Researcher: The target is a restriction endonuclease from Bacillus, possibly a single domain of it, and the binder is a nanobody, with each chain numbered sequentially.

Target sequence: MEQKIICFSACSSEAYKNFQESVEQPVSVNQLGKNIKVAIQEVDSSLDSVSIWAMRYSPKNQKLWEKIDEGDIALFYGNRKFISYGKIIKTLMCEQTAKNIFGDTIYKLLIIMEKNKAVDQKRDKLWNTFKYSEIARIQGMMIPNIKVQNELLQLHNNNISSLLNDLLEIKDNVG

Starting binder sequence: DVQLQASGGGSVQAGGSLRLSCVASQNISSFYSMGWYRQVPGSQRERVALISPVFIDYAGSVEGRFTISRDNAKNSIYLQMNNLKPEDSAVYYCRAKGFLSYWGQGTQVTVSS

In silico complex, binder last:
Amino acid sequence: MEQKIICFSACSSEAYKNFQESVEQPVSVNQLGKNIKVAIQEVDSSLDSVSIWAMRYSPKNQKLWEKIDEGDIALFYGNRKFISYGKIIKTLMCEQTAKNIFGDTIYKLLIIMEKNKAVDQKRDKLWNTFKYSEIARIQGMMIPNIKVQNELLQLHNNNISSLLNDLLEIKDNVG
Amino acid sequence: DVQLQASGGGSVQAGGSLRLSCVASQNISSFYSMGWYRQVPGSQRERVALISPVFIDYAGSVEGRFTISRDNAKNSIYLQMNNLKPEDSAVYYCRAKGFLSYWGQGTQVTVSS
Repeated sequence: MEQKIICFSACSSEAYKNFQESVEQPVSVNQLGKNIKVAIQEVDSSLDSVSIWAMRYSPKNQKLWEKIDEGDIALFYGNRKFISYGKIIKTLMCEQTAKNIFGDTIYKLLIIMEKNKAVDQKRDKLWNTFKYSEIARIQGMMIPNIKVQNELLQLHNNNISSLLNDLLEIKDNVG
Repeated sequence: DVQLQASGGGSVQAGGSLRLSCVASQNISSFYSMGWYRQVPGSQRERVALISPVFIDYAGSVEGRFTISRDNAKNSIYLQMNNLKPEDSAVYYCRAKGFLSYWGQGTQVTVSS
């Protein structure tokens, strides 16, 4: 599966608080249950902490959540800007972890990422590139048009970080 | 350890039908979902159909022509492919998603015009 960018909303006060406590502040892998730790270590045994997001369980949300692939880039939107991104390493269901991190077992659709990188970037180029209207909003989870993403990714030599930096108008660091 | 055995591929003329099968080595009720994916050489793997206890989903390109089903007693999922088109030619892979994800080895489908 090619990597893709997936947008998540952290716009409500509850969502933003959850973002701060589990995505912006990473969670120790050793504090997670044994089965989750094993699943993470199967992807990358060197990780000692991860960023964790979640969706509320419903058949509709599970259908969306199932479209997430390992290696995809989660891109978080909150406070009228993009605020964080990270590589998704695992998606799994776990009621106990949902209760421990998000306070309710309903949040059992977990999205586990490498520690997210903070950003502070406006949405304009991404919105224009995918031809979203000015009033469009990210409601929960949104995958920008995958055919457009695949075409752009090819132009970036299959380097998702290069594509992301371009879409967010992030300038390269000086050496 | 989970093994998935995909079968049922072959060559057919456009408009024909095929039925793919995928047998899991363990009880499939333990997975969140199972599905069929396909890949043409030089392209990315495409999600074709997903099935869970609570939903079924299809790629737009196959909706109305393909039907995914599951049989818990046989630890199997199936893909009934009707009205096949040349663009459906690919290697078809089954996948089981749980805490860990498992892939079958694939079965070739070739549709000639």

Nothing here is measured in a lab: the structures are computed, and each effect is called from how a structure prediction model scores the interface. Would the variant carrying phenylalanine 55 to lysine and lysine 97 to arginine outcompete the starting template for the target?

Modeller: In the template, the binder's Phe55, in CDR2, lies against the target's Gln62, Lys63 and Glu66. Its Lys97, in CDR3, contacts Trp65 and hydrogen-bonds to Thr91. No, the variant is predicted to lose, and by a wide margin. The model finds no dependable placement for either new side chain. One possible reason is that Lys55 brings a positive charge close to the target's Lys63, but the pair can't be separated. The starting design remains the template.

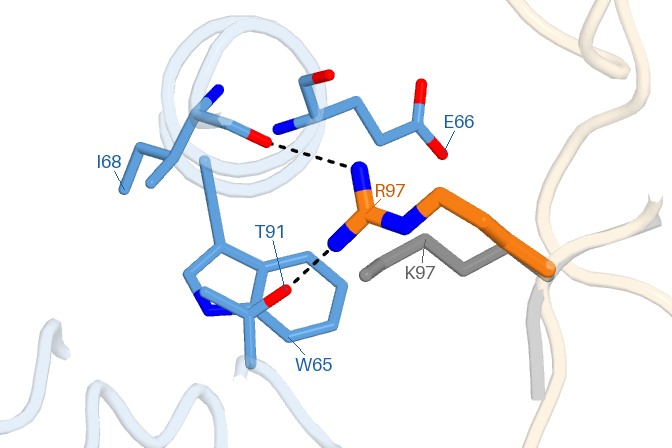
Lysine 97 to arginine on the binder, with the old side chain in gray, the new one in orange and target residues Trp65, Glu66, Ile68 and Thr91 in blue. Here and below, any dashes link polar atoms that lie close in one sampled model; some don't hold up in repeat predictions, and the text doesn't count them.

Researcher: Take tyrosine 32 to isoleucine alone, in CDR1. Is that variant affinity-enhancing, affinity-reducing or neutral?

Modeller: Tyr32 touches the target's Trp65 and Met93, its side chain hydrogen-bonds to the backbone of Met93, and its own backbone hydrogen-bonds to Gln62. The prediction is affinity-enhancing, a plain gain. Ile32 keeps the backbone bond to Gln62 and the contact with Met93, but loses Trp65 and the side-chain hydrogen bond. The contacts therefore don't explain the gain. The template now carries Ile32.

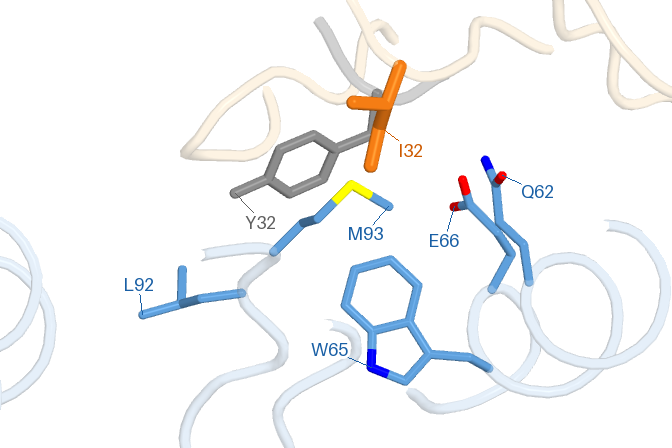
Tyrosine 32 to isoleucine on the binder, shown with target residues Gln62, Trp65, Glu66, Leu92 and Met93.

Researcher: What consequence does phenylalanine 99 to tryptophan have for binding?

Modeller: Phe99, in CDR3, sits against the target's Asn35, Ile36 and Leu92, a mostly nonpolar spot. Binding is predicted to become much weaker. Trp99 still reaches those three residues and adds Ala39, while the binder's Tyr37 loses its contact with the target's Met1. The larger ring system may be too bulky here, disturbing the fit elsewhere, though that is an inference. The template keeps Phe99.

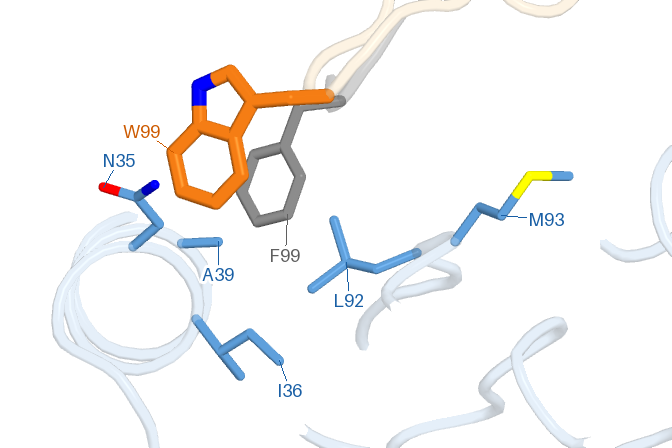
Phenylalanine 99 to tryptophan on the binder, beside target residues Asn35, Ile36, Ala39, Leu92 and Met93.

Researcher: How would binding shift if the binder took on phenylalanine 55 to tyrosine?

Modeller: Phe55 still rests on the target's Gln62, Lys63 and Glu66. With tyrosine, binding would be expected to weaken, and by a large amount. Yet Tyr55 keeps its contact with Gln62 and Lys63 and gains a hydrogen bond to Glu66. On paper that looks like a fair exchange, so the contacts don't account for the drop. Phe55 stays in the template.

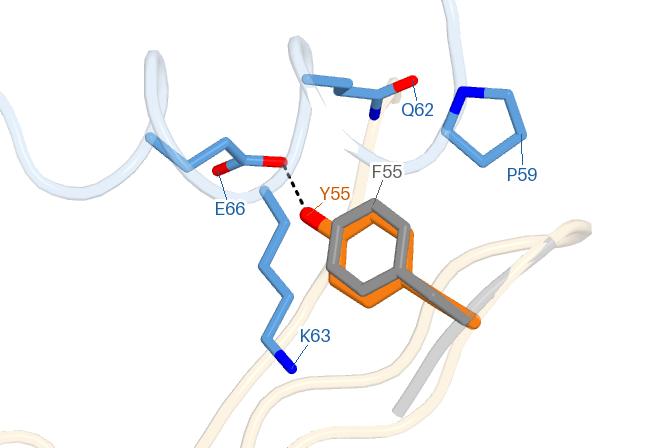
Phenylalanine 55 to tyrosine on the binder, with target residues Pro59, Gln62, Lys63 and Glu66.

Researcher: Next, a pair: serine 33 to aspartate and phenylalanine 99 to leucine. Does that variant represent an improvement?

Modeller: Ser33, in CDR1, hydrogen-bonds to the target's Glu66, and Phe99 fills its place by Asn35, Ile36 and Leu92. No, the model predicts a severe regression. Neither new residue settles into a reliable position. Asp33 would put a negative charge near the negative Glu66, which plausibly hurts, but Leu99 may share the blame. The template is unchanged.

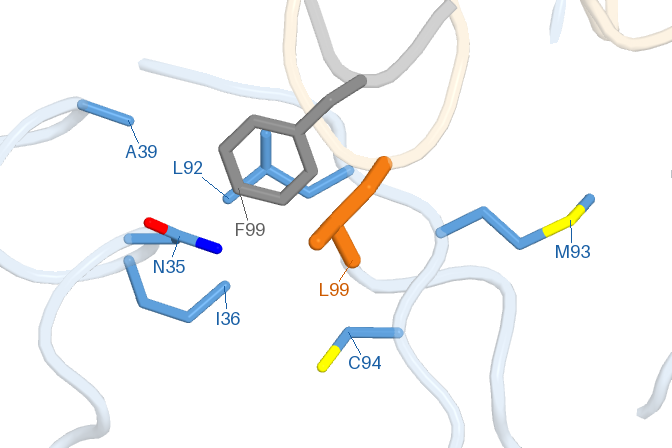
Phenylalanine 99 to leucine on the binder, near target residues Asn35, Ile36, Ala39, Leu92, Met93 and Cys94.

Researcher: Does leucine 100 to phenylalanine weaken or strengthen the binder's grip?

Modeller: Leu100, in CDR3, makes only light contact with the target's Ala39, Glu42, Lys90 and Leu92. Neither, by the prediction: the grip is about the same. Phe100 settles against Val38 and Ala39 instead. One nonpolar side chain replaces another at a lightly used spot, which may be why little changes. Without a gain, the template retains Leu100.

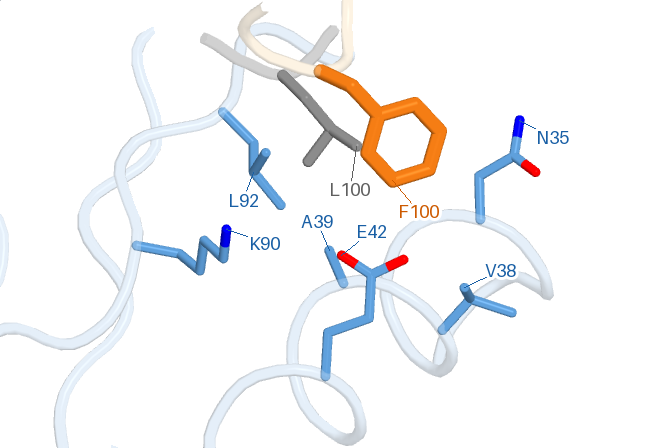
Leucine 100 to phenylalanine on the binder, with target residues Asn35, Val38, Ala39, Glu42, Lys90 and Leu92.

Researcher: Would a variant with isoleucine 32 to serine and aspartate 57 to histidine outcompete the template?

Modeller: Ile32 touches the target's Met93, and its backbone hydrogen-bonds to Gln62. Asp57, in CDR2, forms a salt bridge with Lys63. No, this variant is predicted to lose heavily, with neither new residue placed confidently. Histidine is a poor stand-in for aspartate's negative charge opposite a lysine, a likely part of the problem, but the loss of Ile32 could matter too. Both original residues stay in the template.

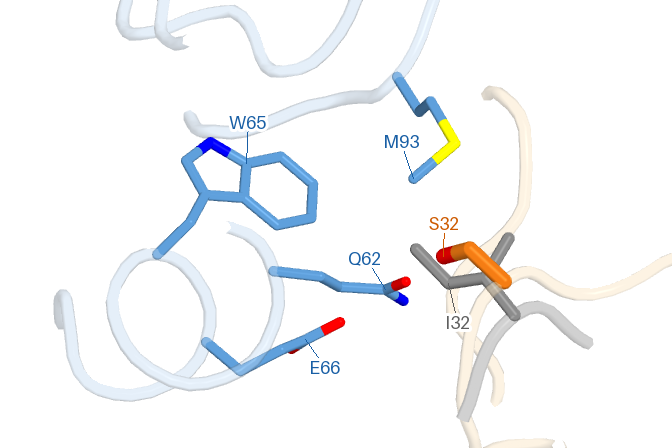
Isoleucine 32 to serine on the binder, drawn with target residues Gln62, Trp65, Glu66 and Met93.

Researcher: How would you classify arginine 95 to tryptophan: enhancing, reducing or neutral?

Modeller: Arg95, at the start of CDR3, forms a salt bridge with the target's Glu66. The variant is predicted to be strongly affinity-reducing. Trp95 only grazes Glu66. Since this substitution stands alone, the drop belongs to it, and the likely reason is the loss of a positive charge facing an acidic residue. The template keeps Arg95.

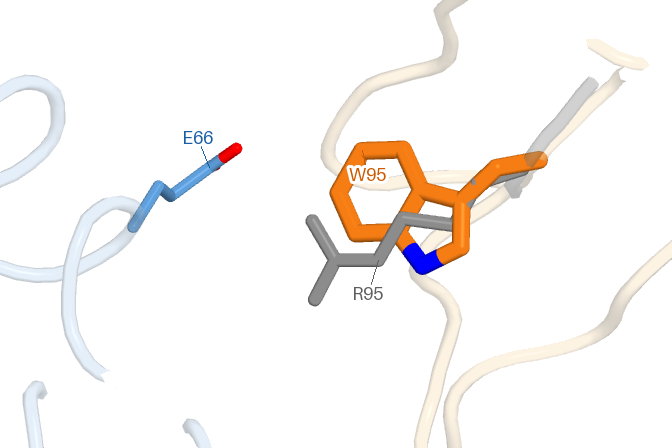
Arginine 95 to tryptophan on the binder, facing target residue Glu66.

Researcher: And what does serine 33 to glycine do to binding?

Modeller: Ser33 is the CDR1 residue whose hydrogen bond reaches the target's Glu66. Binding is predicted to become far weaker, and the model can't place Gly33 with any confidence. Glycine has no side chain with which to make that bond, which probably contributes. The template goes forward with Ser33.

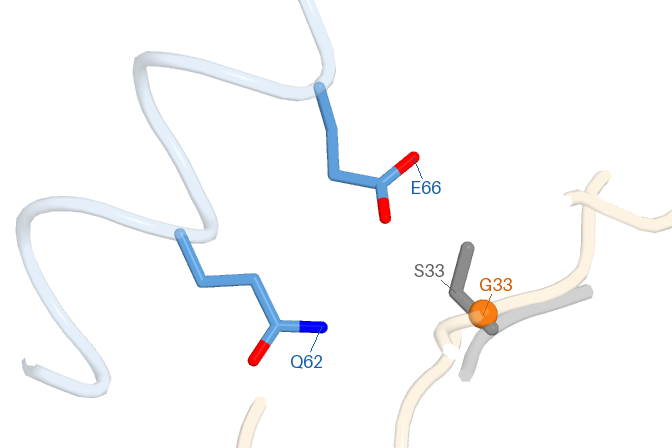
Serine 33 to glycine on the binder, with target residues Gln62 and Glu66.

Researcher: How would binding shift with isoleucine 56 to tryptophan plus phenylalanine 99 to tyrosine?

Modeller: Ile56, in CDR2, just skims the target's Lys63, while Phe99 holds its nonpolar spot by Asn35, Ile36 and Leu92. Binding would probably weaken, and greatly. Trp56 gains a backbone hydrogen bond to Lys63 and Leu100 moves onto Ala39, but Tyr99 is left touching only Asn35. Tyrosine's polar hydroxyl may sit badly in nonpolar surroundings, though Trp56 can't be cleared. The template stays put.

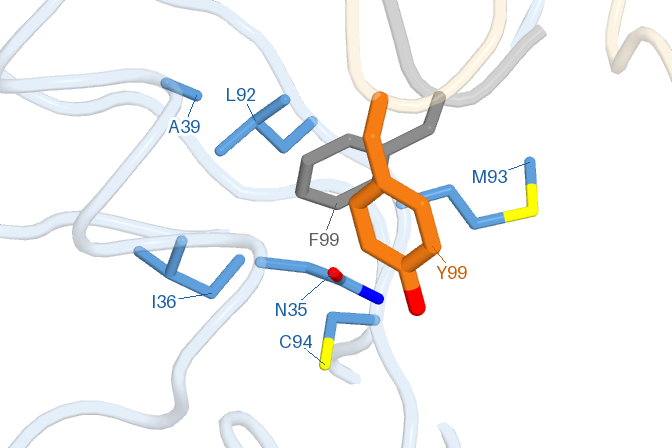
Phenylalanine 99 to tyrosine on the binder, with target residues Asn35, Ile36, Ala39, Leu92, Met93 and Cys94.

Researcher: Is there an improvement with isoleucine 56 to glutamine and phenylalanine 99 to valine?

Modeller: The old contacts are the same: a slight brush with Lys63 for Ile56, and Asn35, Ile36 and Leu92 for Phe99. No, a large regression is predicted. Gln56 has no lasting contact. Val99 touches Asn35 and Cys94 and pairs backbone to backbone with Met93, as does the binder's Gly98. Lys97 gains a salt bridge with Glu66 but gives up its hydrogen bond to the backbone of Thr91, and Ile32 now meets Gln62. Valine is probably too small to replace phenylalanine's contacts with Ile36 and Leu92, but the two substitutions came together. The template is as before.

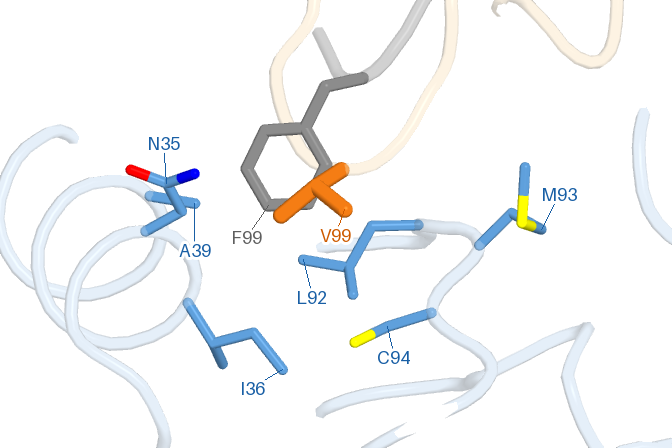
Phenylalanine 99 to valine on the binder, around target residues Asn35, Ile36, Ala39, Leu92, Met93 and Cys94.

Researcher: Back to position 55. Does phenylalanine 55 to glutamine weaken or strengthen the grip?

Modeller: Phe55 covers the target's Gln62, Lys63 and Glu66 in the template. The prediction is that glutamine strengthens it, a plain gain. Gln55 lies against Lys63, and its side chain hydrogen-bonds to the backbone of Lys63 and to Glu66. The whole pose shifts as well. The binder's Arg45 pairs backbone to backbone with Glu2, but Glu46 and Arg47 come near the like charges of Glu2 and Lys4. Contacts from Ile32 to Met93, Ser33 to Glu66 and Val54 to Pro59 are lost. A polar side chain plausibly suits this polar, charged stretch of helix, although the shift clouds the explanation. The template now carries Ile32 and Gln55.

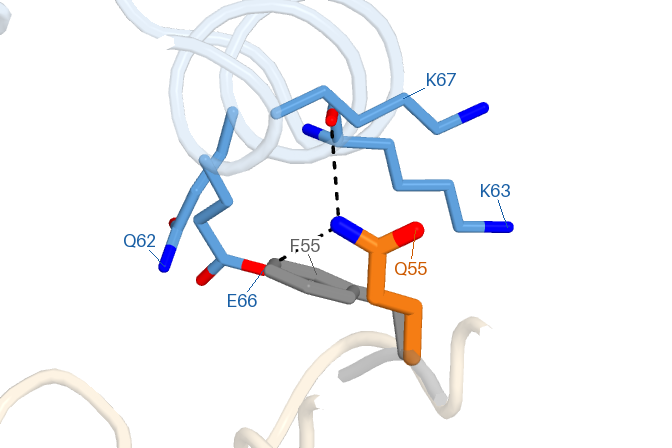
Phenylalanine 55 to glutamine, with the old binder laid onto the new pose, near target residues Gln62, Lys63, Glu66 and Lys67.

Researcher: Would isoleucine 32 to tyrosine, together with serine 101 to tryptophan, outcompete this template?

Modeller: In the shifted pose, Ile32 touches the target's Trp65, and the backbone of Ser101, in CDR3, hydrogen-bonds to Glu42. Yes, plausibly it would; the predicted gain is plain. Tyr32 reaches Trp65, Leu92 and Met93 and hydrogen-bonds to Met93's backbone. Trp101 covers Glu70, Lys90 and Thr91, with a hydrogen bond to Thr91's backbone. Tyr37 and Arg95 both engage Asp69, while Lys97 loses its bond to Thr91. Two large aromatic residues probably add contact area, but the credit can't be divided. The template now has Tyr32, Gln55 and Trp101.

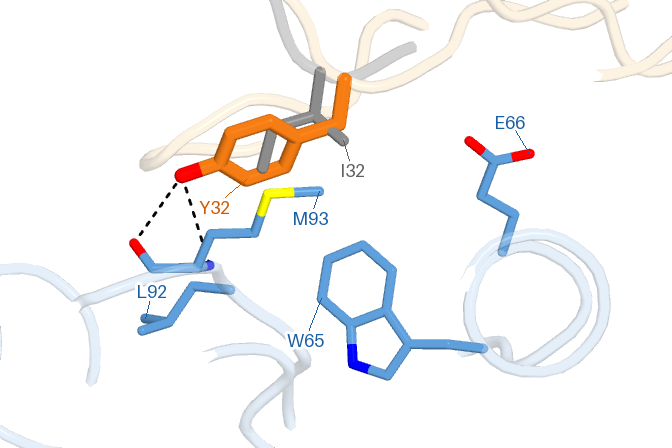
Isoleucine 32 to tyrosine on the binder, with target residues Trp65, Glu66, Leu92 and Met93.

Researcher: Classify valine 54 to glycine combined with tryptophan 101 to serine.

Modeller: Val54, in CDR2, rests on the target's Gln62 and Lys63, and Trp101 has the contacts just described with Glu70, Lys90 and Thr91. The pair is predicted to be strongly affinity-reducing, and neither new residue has a trustworthy position. Both changes strip away side-chain bulk that was touching the target, a likely cause, though not one that can be pinned on either alone. The template keeps Val54 and Trp101.

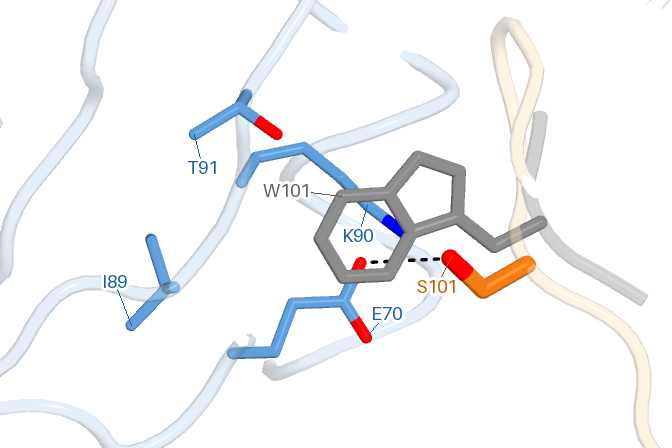
Tryptophan 101 to serine on the binder, with target residues Glu70, Ile89, Lys90 and Thr91.

Researcher: What consequence do glutamine 55 to asparagine and glycine 98 to arginine have together?

Modeller: Gln55 hydrogen-bonds to Glu66 and to the backbone of Lys63, while Gly98, in CDR3, has no lasting contact with the target. Binding is predicted to become much weaker, with no reliable placement for either new residue. Asparagine has the same amide group on a shorter side chain, so it may not reach as well. Arg98 adds bulk and charge, however, and could equally be responsible. The template is unchanged.

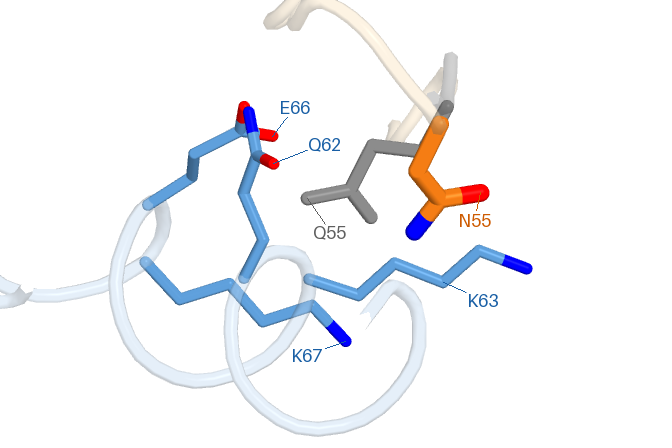
Glutamine 55 to asparagine, with the variant laid onto the earlier design's pose, near target residues Gln62, Lys63, Glu66 and Lys67.

Researcher: How would binding shift with leucine 100 to histidine?

Modeller: Leu100 now sits against the target's Ala39. Binding would probably not shift; the two are predicted to be about level. His100 keeps Ala39 and adds contact and a hydrogen bond with Glu42. The new polar contact may simply offset the loss of a greasier side chain. The template retains Leu100.

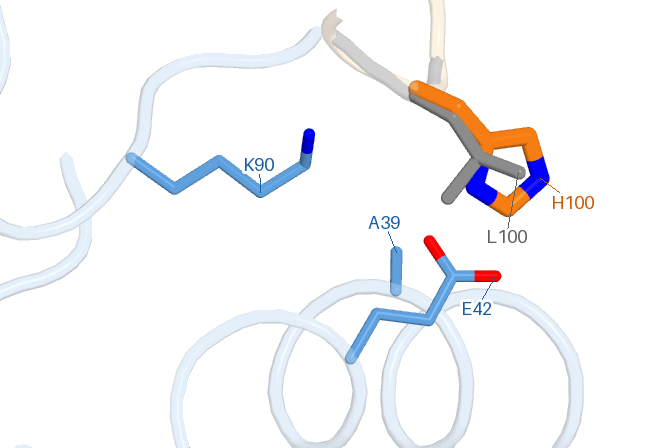
Leucine 100 to histidine on the binder, with target residues Ala39, Glu42 and Lys90.

Researcher: Does leucine 50 to glycine with serine 52 to lysine improve binding?

Modeller: Both CDR2 residues meet the target's Glu66, Leu50 by contact and Ser52 through a hydrogen bond. No, a severe regression is predicted, and the model places neither new residue dependably. Gly50 has no side chain to keep Leu50's contact, a probable factor, but the share due to Lys52 is unknown. The template stands.

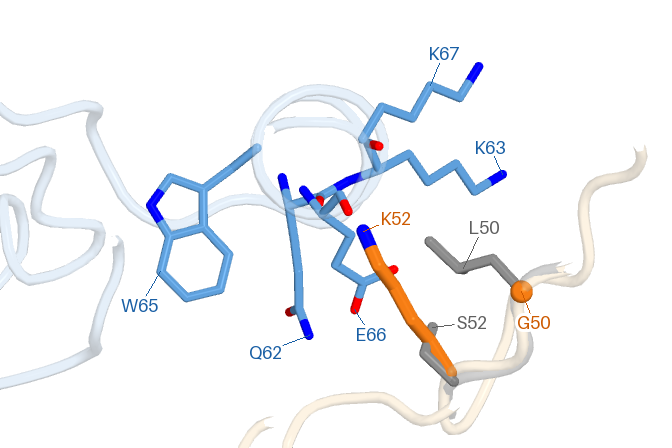
Leucine 50 to glycine and serine 52 to lysine, with the variant laid onto the earlier design's pose, near target residues Gln62, Lys63, Trp65, Glu66 and Lys67.

Researcher: Which design is the overall best, then, and how does it differ from the start?

Modeller: It is the template with Tyr32, Gln55 and Trp101, predicted to be far better than the start. Position 32 has returned to its original tyrosine, so only glutamine 55 and tryptophan 101 are new.

Final binder sequence: DVQLQASGGGSVQAGGSLRLSCVASQNISSFYSMGWYRQVPGSQRERVALISPVQIDYAGSVEGRFTISRDNAKNSIYLQMNNLKPEDSAVYYCRAKGFLWYWGQGTQVTVSS

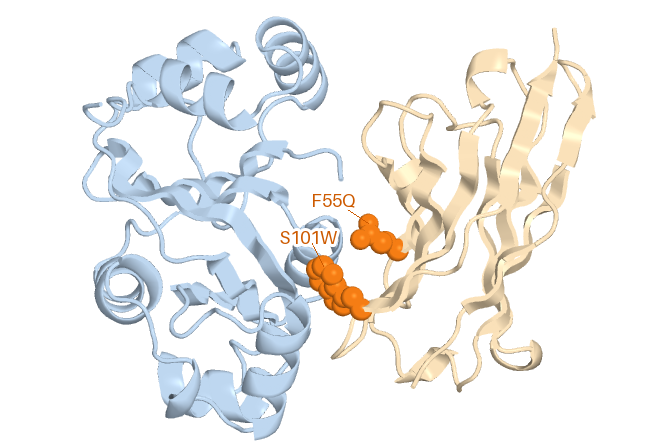
The whole final complex, with the target in pale blue, the binder in pale orange and the side chains that differ from the start, at positions 55 and 101, as orange spheres.

Researcher: What does this target want from a binder?

Modeller: The predictions favor phenylalanine at 99, set among Asn35, Ile36, Ala39 and Leu92. Tryptophan alone fares far worse there, and leucine, tyrosine and valine fail in pairs. At 55 they favor glutamine, which bonds to Lys63's backbone and to Glu66. Tyrosine alone does badly; lysine and asparagine also lose, but in company.

The target's acidic stretch, Glu66, Asp69 and Glu70, calls for positive charge. Arg95 is the best-supported case, and in the final model Arg47 and Lys97 also pair with Asp69. Asp57 supplies the opposite charge, bridging to Lys67 in the final pose. Position 33 favors a small, polar serine: glycine alone is costly, and aspartate fails in a pair.

Trp101 looks valuable beside Glu70, Lys90 and Thr91, but it both arrived and left with a partner. Position 32 is unsettled, since isoleucine helps in the first pose and tyrosine returns in a winning pair. Position 100 is forgiving, taking leucine, phenylalanine or histidine about equally. Leu50, Ser52 and Val54 are best left alone, though their substitutions were only seen in pairs.

What to avoid, on these predictions, is trading away Arg95's charge, resizing Phe99, or stripping contacting side chains down to glycine.